# Mutating a minibinder against diacylglyceryl transferase

The target is a protein from Alphaproteobacteria annotated as a diacylglyceryl transferase, and the sequence used here may be just one domain of it.

Target sequence: MALPVQNEFEEIDNPLDVVEHMAVQNKWVFDRNSENEINLAFQGQWGDYHLTVSWRDQIETLHLTCALELRVPANRRQEMQALLNLINEQLWIGHFEMWDQEGQIAYRYGLLLAAVEGASLEQCQSMIEIAVDACDRFYPACQYVIWAGKTAKDAAEAALFETAGTA

Starting minibinder, 65 residues: DEVVYAVMEGDKIQAIAIPKKDLEKNPDVELIYKDGSVYVYDKDTGEEKLAEEDKEKGLVYIFAR

Co-folded model of the target and the binder:
Amino acid sequence: MALPVQNEFEEIDNPLDVVEHMAVQNKWVFDRNSENEINLAFQGQWGDYHLTVSWRDQIETLHLTCALELRVPANRRQEMQALLNLINEQLWIGHFEMWDQEGQIAYRYGLLLAAVEGASLEQCQSMIEIAVDACDRFYPACQYVIWAGKTAKDAAEAALFETAGTA
Amino acid sequence: DEVVYAVMEGDKIQAIAIPKKDLEKNPDVELIYKDGSVYVYDKDTGEEKLAEEDKEKGLVYIFAR
């Protein structure tokens, strides 16, 4: 087989085309607001999650953020920082972060596609599912710090460790 | 006592249970009673979440979807 090689023109497969195709097939609520950005909305266990998936061609990376509909009051932000560290110790993929000025909490993850043939449907699906699952799993701990005034340790014990068959 | 939490491995989390006293002490939230229901209003986000009150236990529940 001797098809013309188009590598010099950089056959740029935008992996967001895969994400968009997946969103159409699954009937997800989404808005592709540019060539390199798609916004998705999911109904999570605790509220709506808003994902932004971006393609950065220069570094061949899909970047995902998932914002929680939570705001951390200034007087709880130090405790939230402690909680997010405990949460991030549990994560193999992605991490949660907080913007101190706004008190917003978001999950962030980058999928590097360098030296591969773009993103598969399964990779894109897994990336999104992992983000939503992480938000579902850890949202209650965040809420306990914000609404119930719990320490990071108590919130983590209530939300993170009781499901693991603790001793 | 303070929180009812489902096992995460195959059991869904059924509710976030928060002592009513903790919500009442928190200046950033408000309990709103309207139309026969109770809501937790978050003053920072402007969000109202439908809740259920257990007056015997003094808990307010936010249920998983």

The site on the target combines a loop carrying Q45 and W46, a helical stretch carrying P140, Y144, W147 and A148, and a neighboring loop from E69 to P73. In the starting design, binder residues I13 and I16 lie against target W46 and P140, while several others gather around target W147. At the binder's C terminus, R65 forms a salt bridge with target D48.

All structures and binding outcomes here are computed predictions, not measurements. Each variant is made from the reference, meaning the best design so far, and is compared with it. Mutations are carried forward only when a variant becomes the new reference.

## The hydrophobic face and its margins

The first variant combines I to V at position 18, N to L at position 26 and A to E at position 64, and predicted affinity is about the same. The shorter V18 keeps target W147 and A148 but loses Y144. Binder L26 rests on target W147, giving up the asparagine's hydrogen bonds to the backbone of I146 and W147. Binder E64 stays against target W46 and adds hydrogen bonds to Y139 and Q143. The pose shifts, and gains may offset losses, but the individual effects cannot be separated.

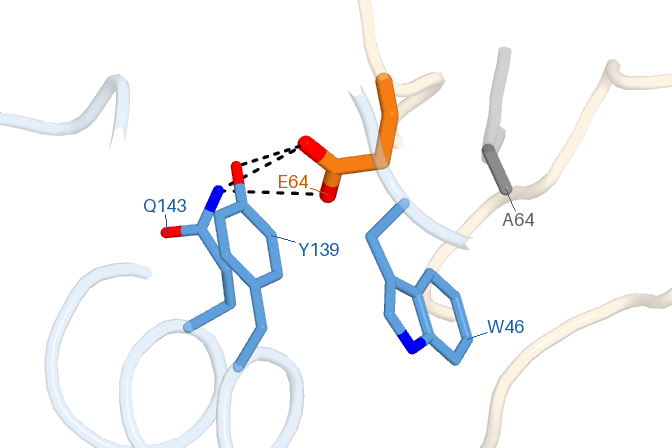
A to E at position 64 beside target W46, Y139 and Q143, with the old side chain gray, the new one orange and target residues blue. Dashes in these pictures mark polar contacts in a single prediction; the discussion ignores those that don't recur across predictions.

Changing M to R at position 8 is predicted to be harmless. Neither side chain makes a lasting target contact from this spot on strand 1, which probably explains why the added charge matters little.

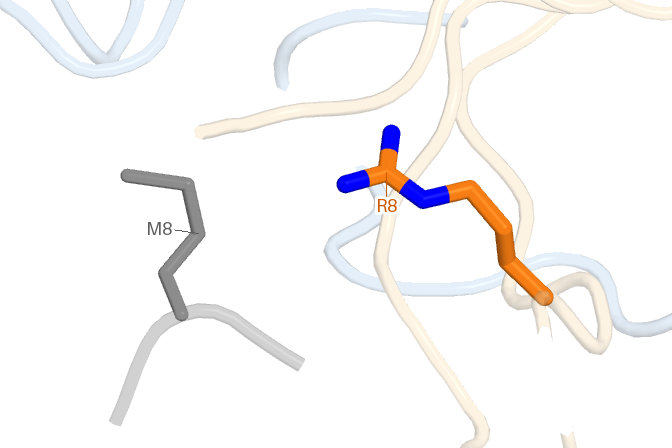
M to R at position 8, with no target residue close enough to draw.

With V to L at position 29, the calculation shows no real preference. Both side chains reach target W147 from strand 3, so the extra carbon seems to fit without adding much. Elsewhere, binder D44 gains a salt bridge with target R71, and binder T45 leaves target L70.

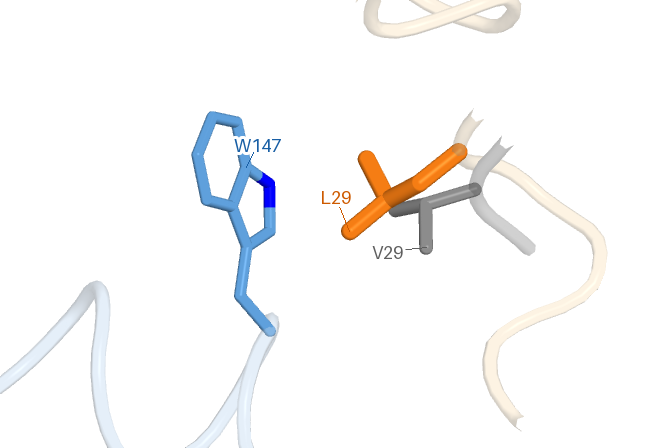
V to L at position 29, next to target W147.

## Around target W147

The mutation of D to Y at position 42 is disfavored by the calculation. The aspartate, on strand 4, lies against target W147 and hydrogen bonds to it. A compact carboxylate suits the tryptophan's ring NH, and a bulky tyrosine may disrupt that pairing, although the variant cannot be placed reliably on the target.

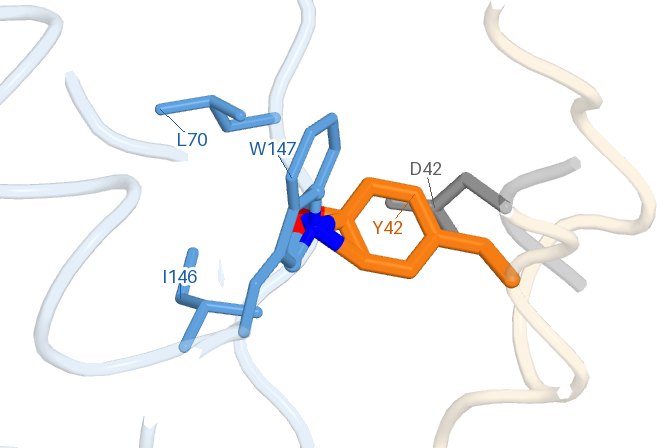
D to Y at position 42, with target L70, I146 and W147.

A variant with L to K at position 23 is predicted to bind more weakly. The leucine extends from the binder's helix onto target W147. The new binding geometry is uncertain, but a charged amine is plausibly a poor substitute for that nonpolar contact.

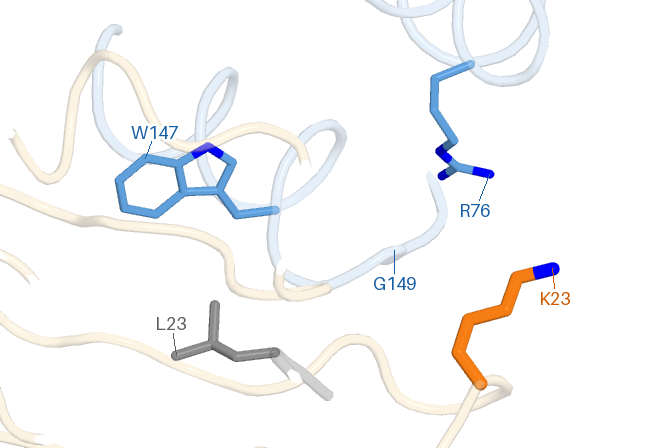
L to K at position 23, overlaid on the reference pose near target R76, W147 and G149.

## The binder's N-terminal segment

After K to T at position 12, predicted affinity is essentially unchanged. Both residues only graze target Q45 from strand 2. New contacts appear elsewhere, binder V4 with target A167 and binder Y5 with target Y144 and K150, without a clear benefit.

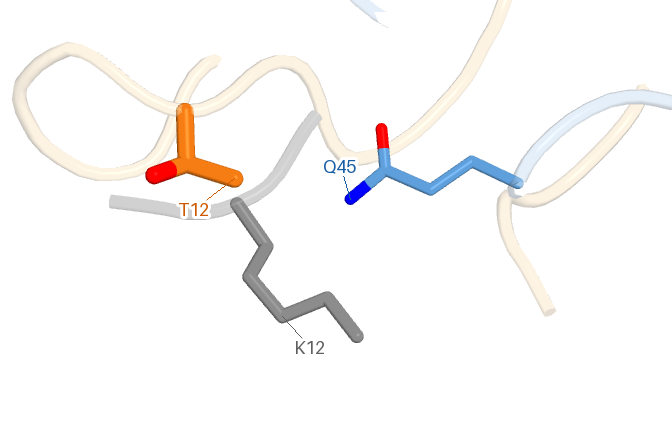
K to T at position 12, beside target Q45.

Reversing a charge, E to K at position 9, comes out about even in the calculation. The glutamate on strand 1 has no consistent target partner to lose. However, the variant's pose is unreliable, so this is weak evidence of tolerance.

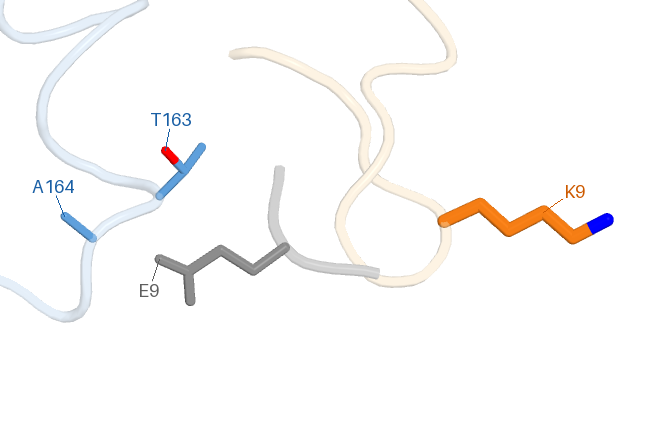
E to K at position 9, overlaid on the reference pose near target T163 and A164.

Predicted affinity is lower with E to Y at position 2. This loop glutamate only brushes target K150, and the variant has no well-defined pose. A lost charge attraction might contribute, but so faint a contact does not really explain the result.

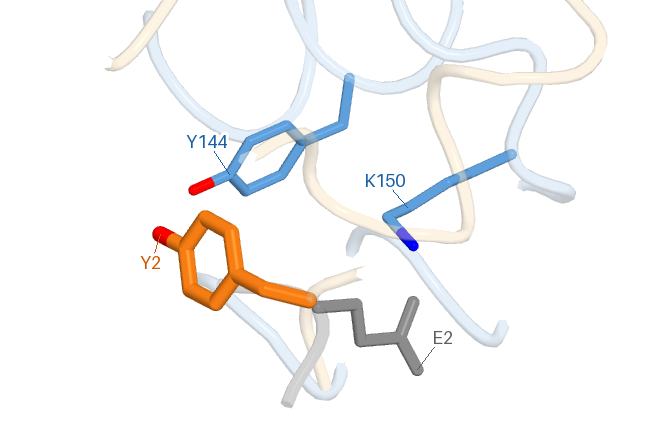
E to Y at position 2, overlaid on the reference pose near target Y144 and K150.

Changing V to Q at position 7 is predicted to be neutral. Neither residue engages the target steadily from strand 1. The backbone of binder I13 gains a hydrogen bond to target Q45, with no evident advantage.

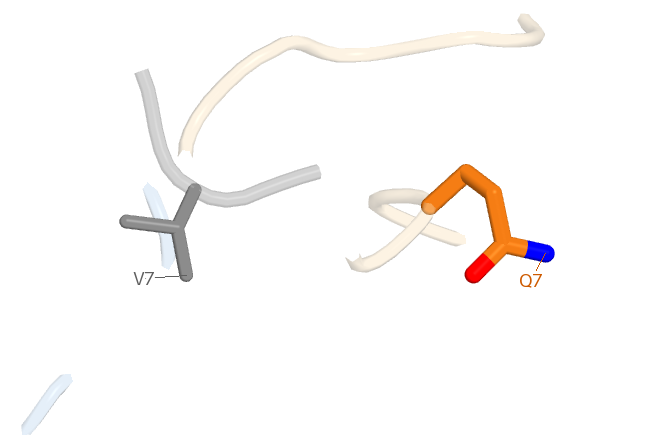
V to Q at position 7, with no target residue within drawing range.

## The edges near target W46 and E69

The calculation neither favors nor disfavors F to I at position 63. On strand 7, phenylalanine skims target Q45 and W46, and isoleucine skims only W46. The aromatic ring therefore appears to contribute little.

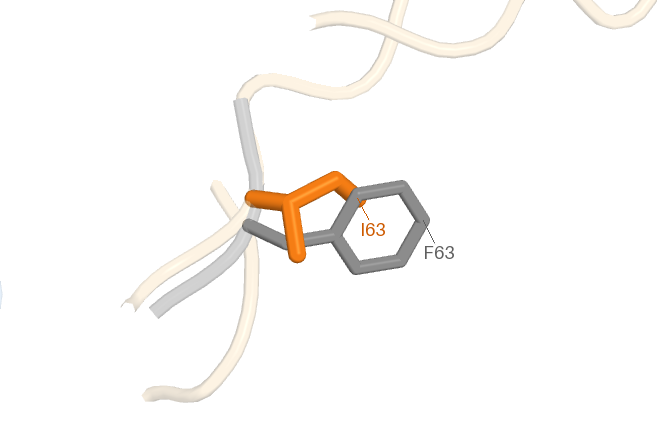
F to I at position 63, with no target residue near enough to show.

With E to D at position 47, predicted affinity holds steady. The glutamate on strand 5 sits near the like charge of target E69, whereas the shorter aspartate has no persistent contact. Any repulsion relieved seems minor, and the starting design remains the reference.

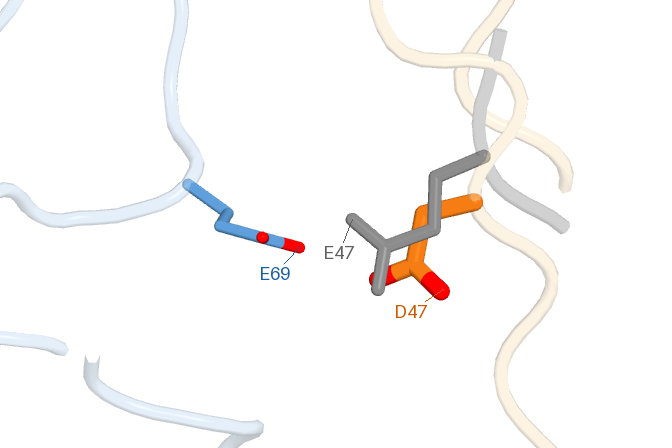
E to D at position 47, near target E69.

## Strands 2 and 4 against the target helix

The mutation of I to P at position 18 is predicted to be harmful. Isoleucine covers target Y144, W147 and A148 from strand 2. Proline has less reach and lacks the backbone NH used in strand pairing, so it may disturb both contact and fold, though no dependable pose confirms this.

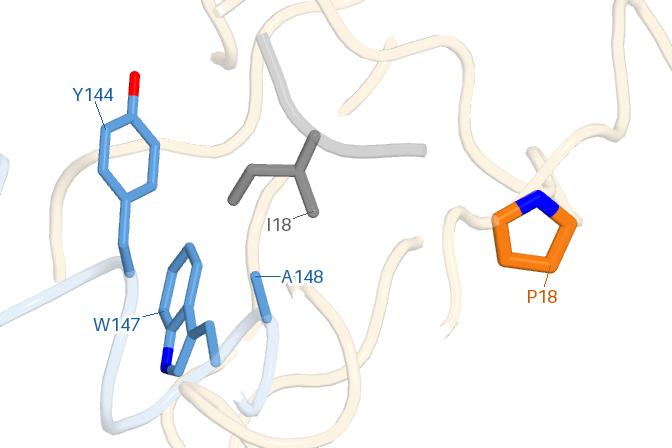
I to P at position 18, overlaid on the reference pose with target Y144, W147 and A148.

A variant with V to Y at position 40 has lower predicted affinity. The valine on strand 4 meets target W147, and the tyrosine variant finds no convincing placement. A large ring with a polar tip may not fit among the binder residues clustered there.

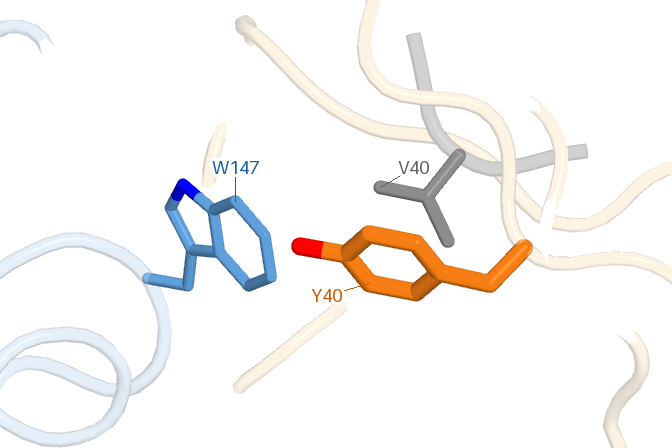
V to Y at position 40, beside target W147.

A variant with V to L at position 40 is predicted to bind far more tightly. Leucine still meets target W147, but the pose shifts. The backbone of binder I13 hydrogen bonds to target Q45, binder I16 trades target W46 for Q143, and binder D28 hydrogen bonds to target N75. Meanwhile, binder I18 loses target Y144, and binder L23 loses target W147.

Set beside tyrosine, this suggests room for a little more aliphatic reach but not for a rigid ring. The variant becomes the reference, carrying L40 forward.

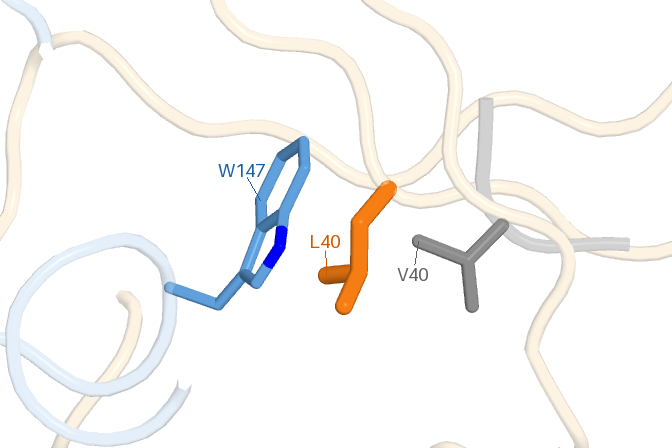
V to L at position 40, beside target W147.

## The N-terminal loop and other binder positions

Together, Y to K at position 5, K to N at position 25 and F to H at position 63 are favored by the calculation. In the reference, binder Y5 lies against target Y144 and K150, with a backbone hydrogen bond to Y144. Binder K5 instead lies along target E157 and A158, where a positive charge may suit the nearby glutamate. Binder V3 joins it there, and binder A6 takes over the backbone bond to target Y144, while binder D42 loses target P73.

Binder position 25 still has no steady contact, and position 63 still only skims target W46. The contacts point toward the loop, but no mutation is tested alone, so the credit is shared. All three join L40 in the new reference.

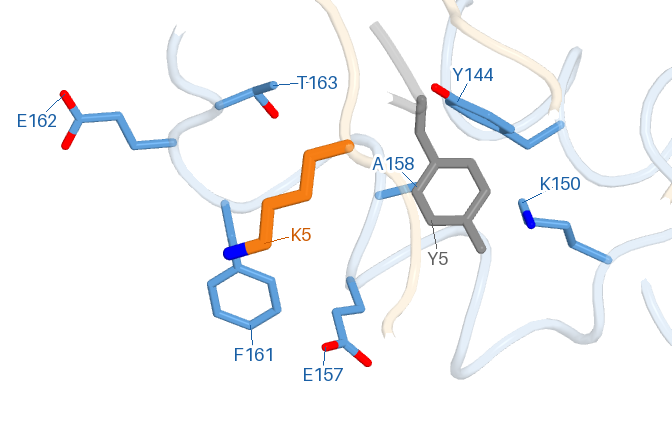
Y to K at position 5, with target residues including Y144, K150, E157 and A158.

Together, A to L at position 6, L to F at position 40 and A to V at position 64 are strongly disfavored by the calculation. Beforehand, the backbone of binder A6 bonds to target Y144 and A158, binder L40 meets target W147, and binder A64 touches target Q45 and W46. Afterward, the pose is unresolved. Each mutation adds bulk, so crowding is plausible, but none can be blamed individually.

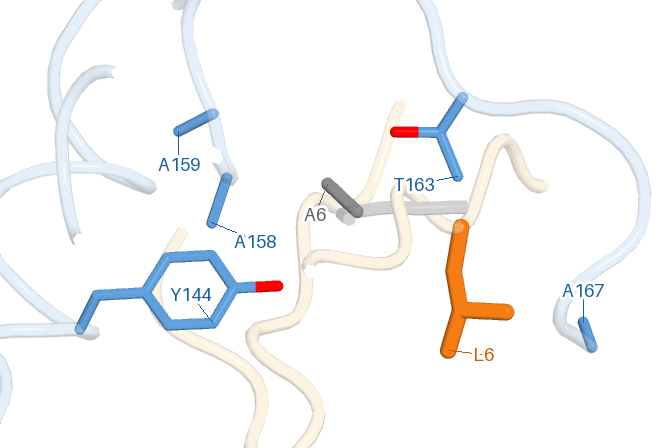
A to L at position 6, overlaid on the reference pose with target residues including Y144, A158 and A159.

## Strand 2 beside target W147 and A148

With I to W at position 18, predicted affinity is much lower. The reference isoleucine sits against target W147 and A148. The variant yields no trustworthy pose, but tryptophan's broad, rigid rings are probably too large for this space.

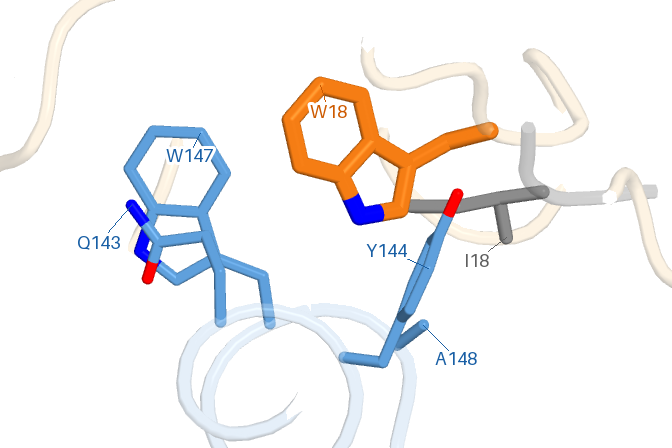
I to W at position 18, with target Q143, Y144, W147 and A148.

With I to M at position 18, predicted affinity is higher. Methionine keeps target W147 and A148 and also reaches Y144. Binder L23 returns to target W147, binder D22 meets target A148, and binder I16 trades target Q143 for Y139. Binder D28 loses its bond to target N75, and binder D42 no longer presses against target W147, though it hydrogen bonds to it.

A flexible, unbranched side chain may follow this surface in a way that proline and tryptophan cannot, while reaching farther than valine or isoleucine. M18 is carried forward.

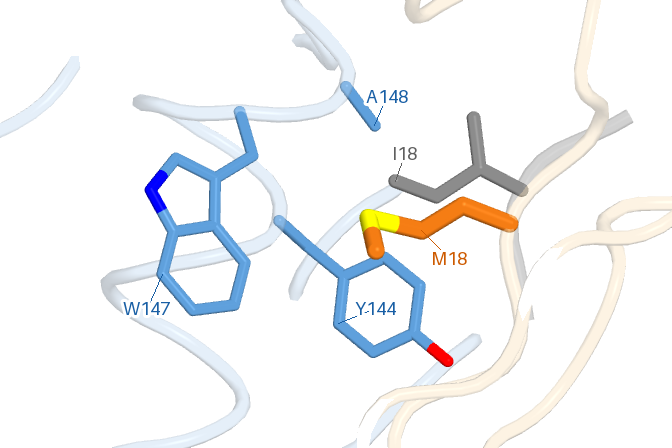
I to M at position 18, with target Y144, W147 and A148.

## The whole interface

The best design overall carries K5, M18, N25, L40 and H63, and it is predicted to bind far more tightly than the starting design, with a confidently modelled interface.

Final sequence: DEVVKAVMEGDKIQAIAMPKKDLENNPDVELIYKDGSVYLYDKDTGEEKLAEEDKEKGLVYIHAR

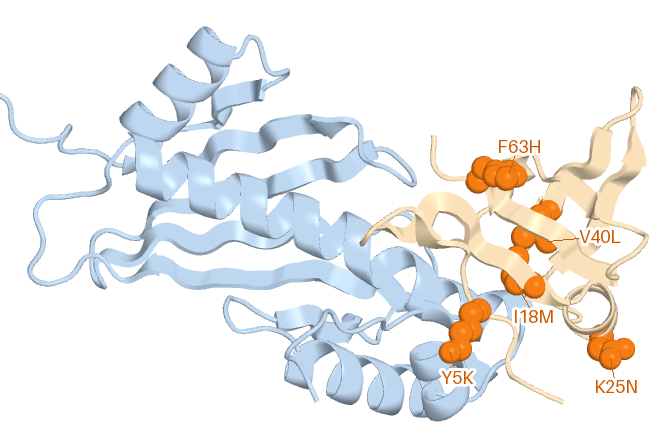
The final complex, with the target pale blue, the binder pale orange and side chains that differ from the start as orange spheres.

The predictions favor a binder that surrounds target W147 with medium-sized nonpolar side chains. Leucine at position 40 and methionine at position 18 have the clearest support, alongside binder L23, V29 and I62. Small polar residues complete the arrangement: binder D42 hydrogen bonds to the tryptophan, and binder N26 to the target backbone there.

Next to this cluster, binder I13 and I16 cover target W46 and P140, and binder R65 pairs with target D48. In the favored N-terminal loop, binder V3 and K5 lie against target A158, while the backbone of binder A6 bonds to target Y144 and A158.

The calculations disfavor proline or tryptophan at binder position 18, tyrosine at 2, 40 or 42, and lysine at 23, while most changes at positions with little contact make no difference. Above all, they favor modest, flexible hydrophobic adjustments around target W147 over the addition of large aromatic rings.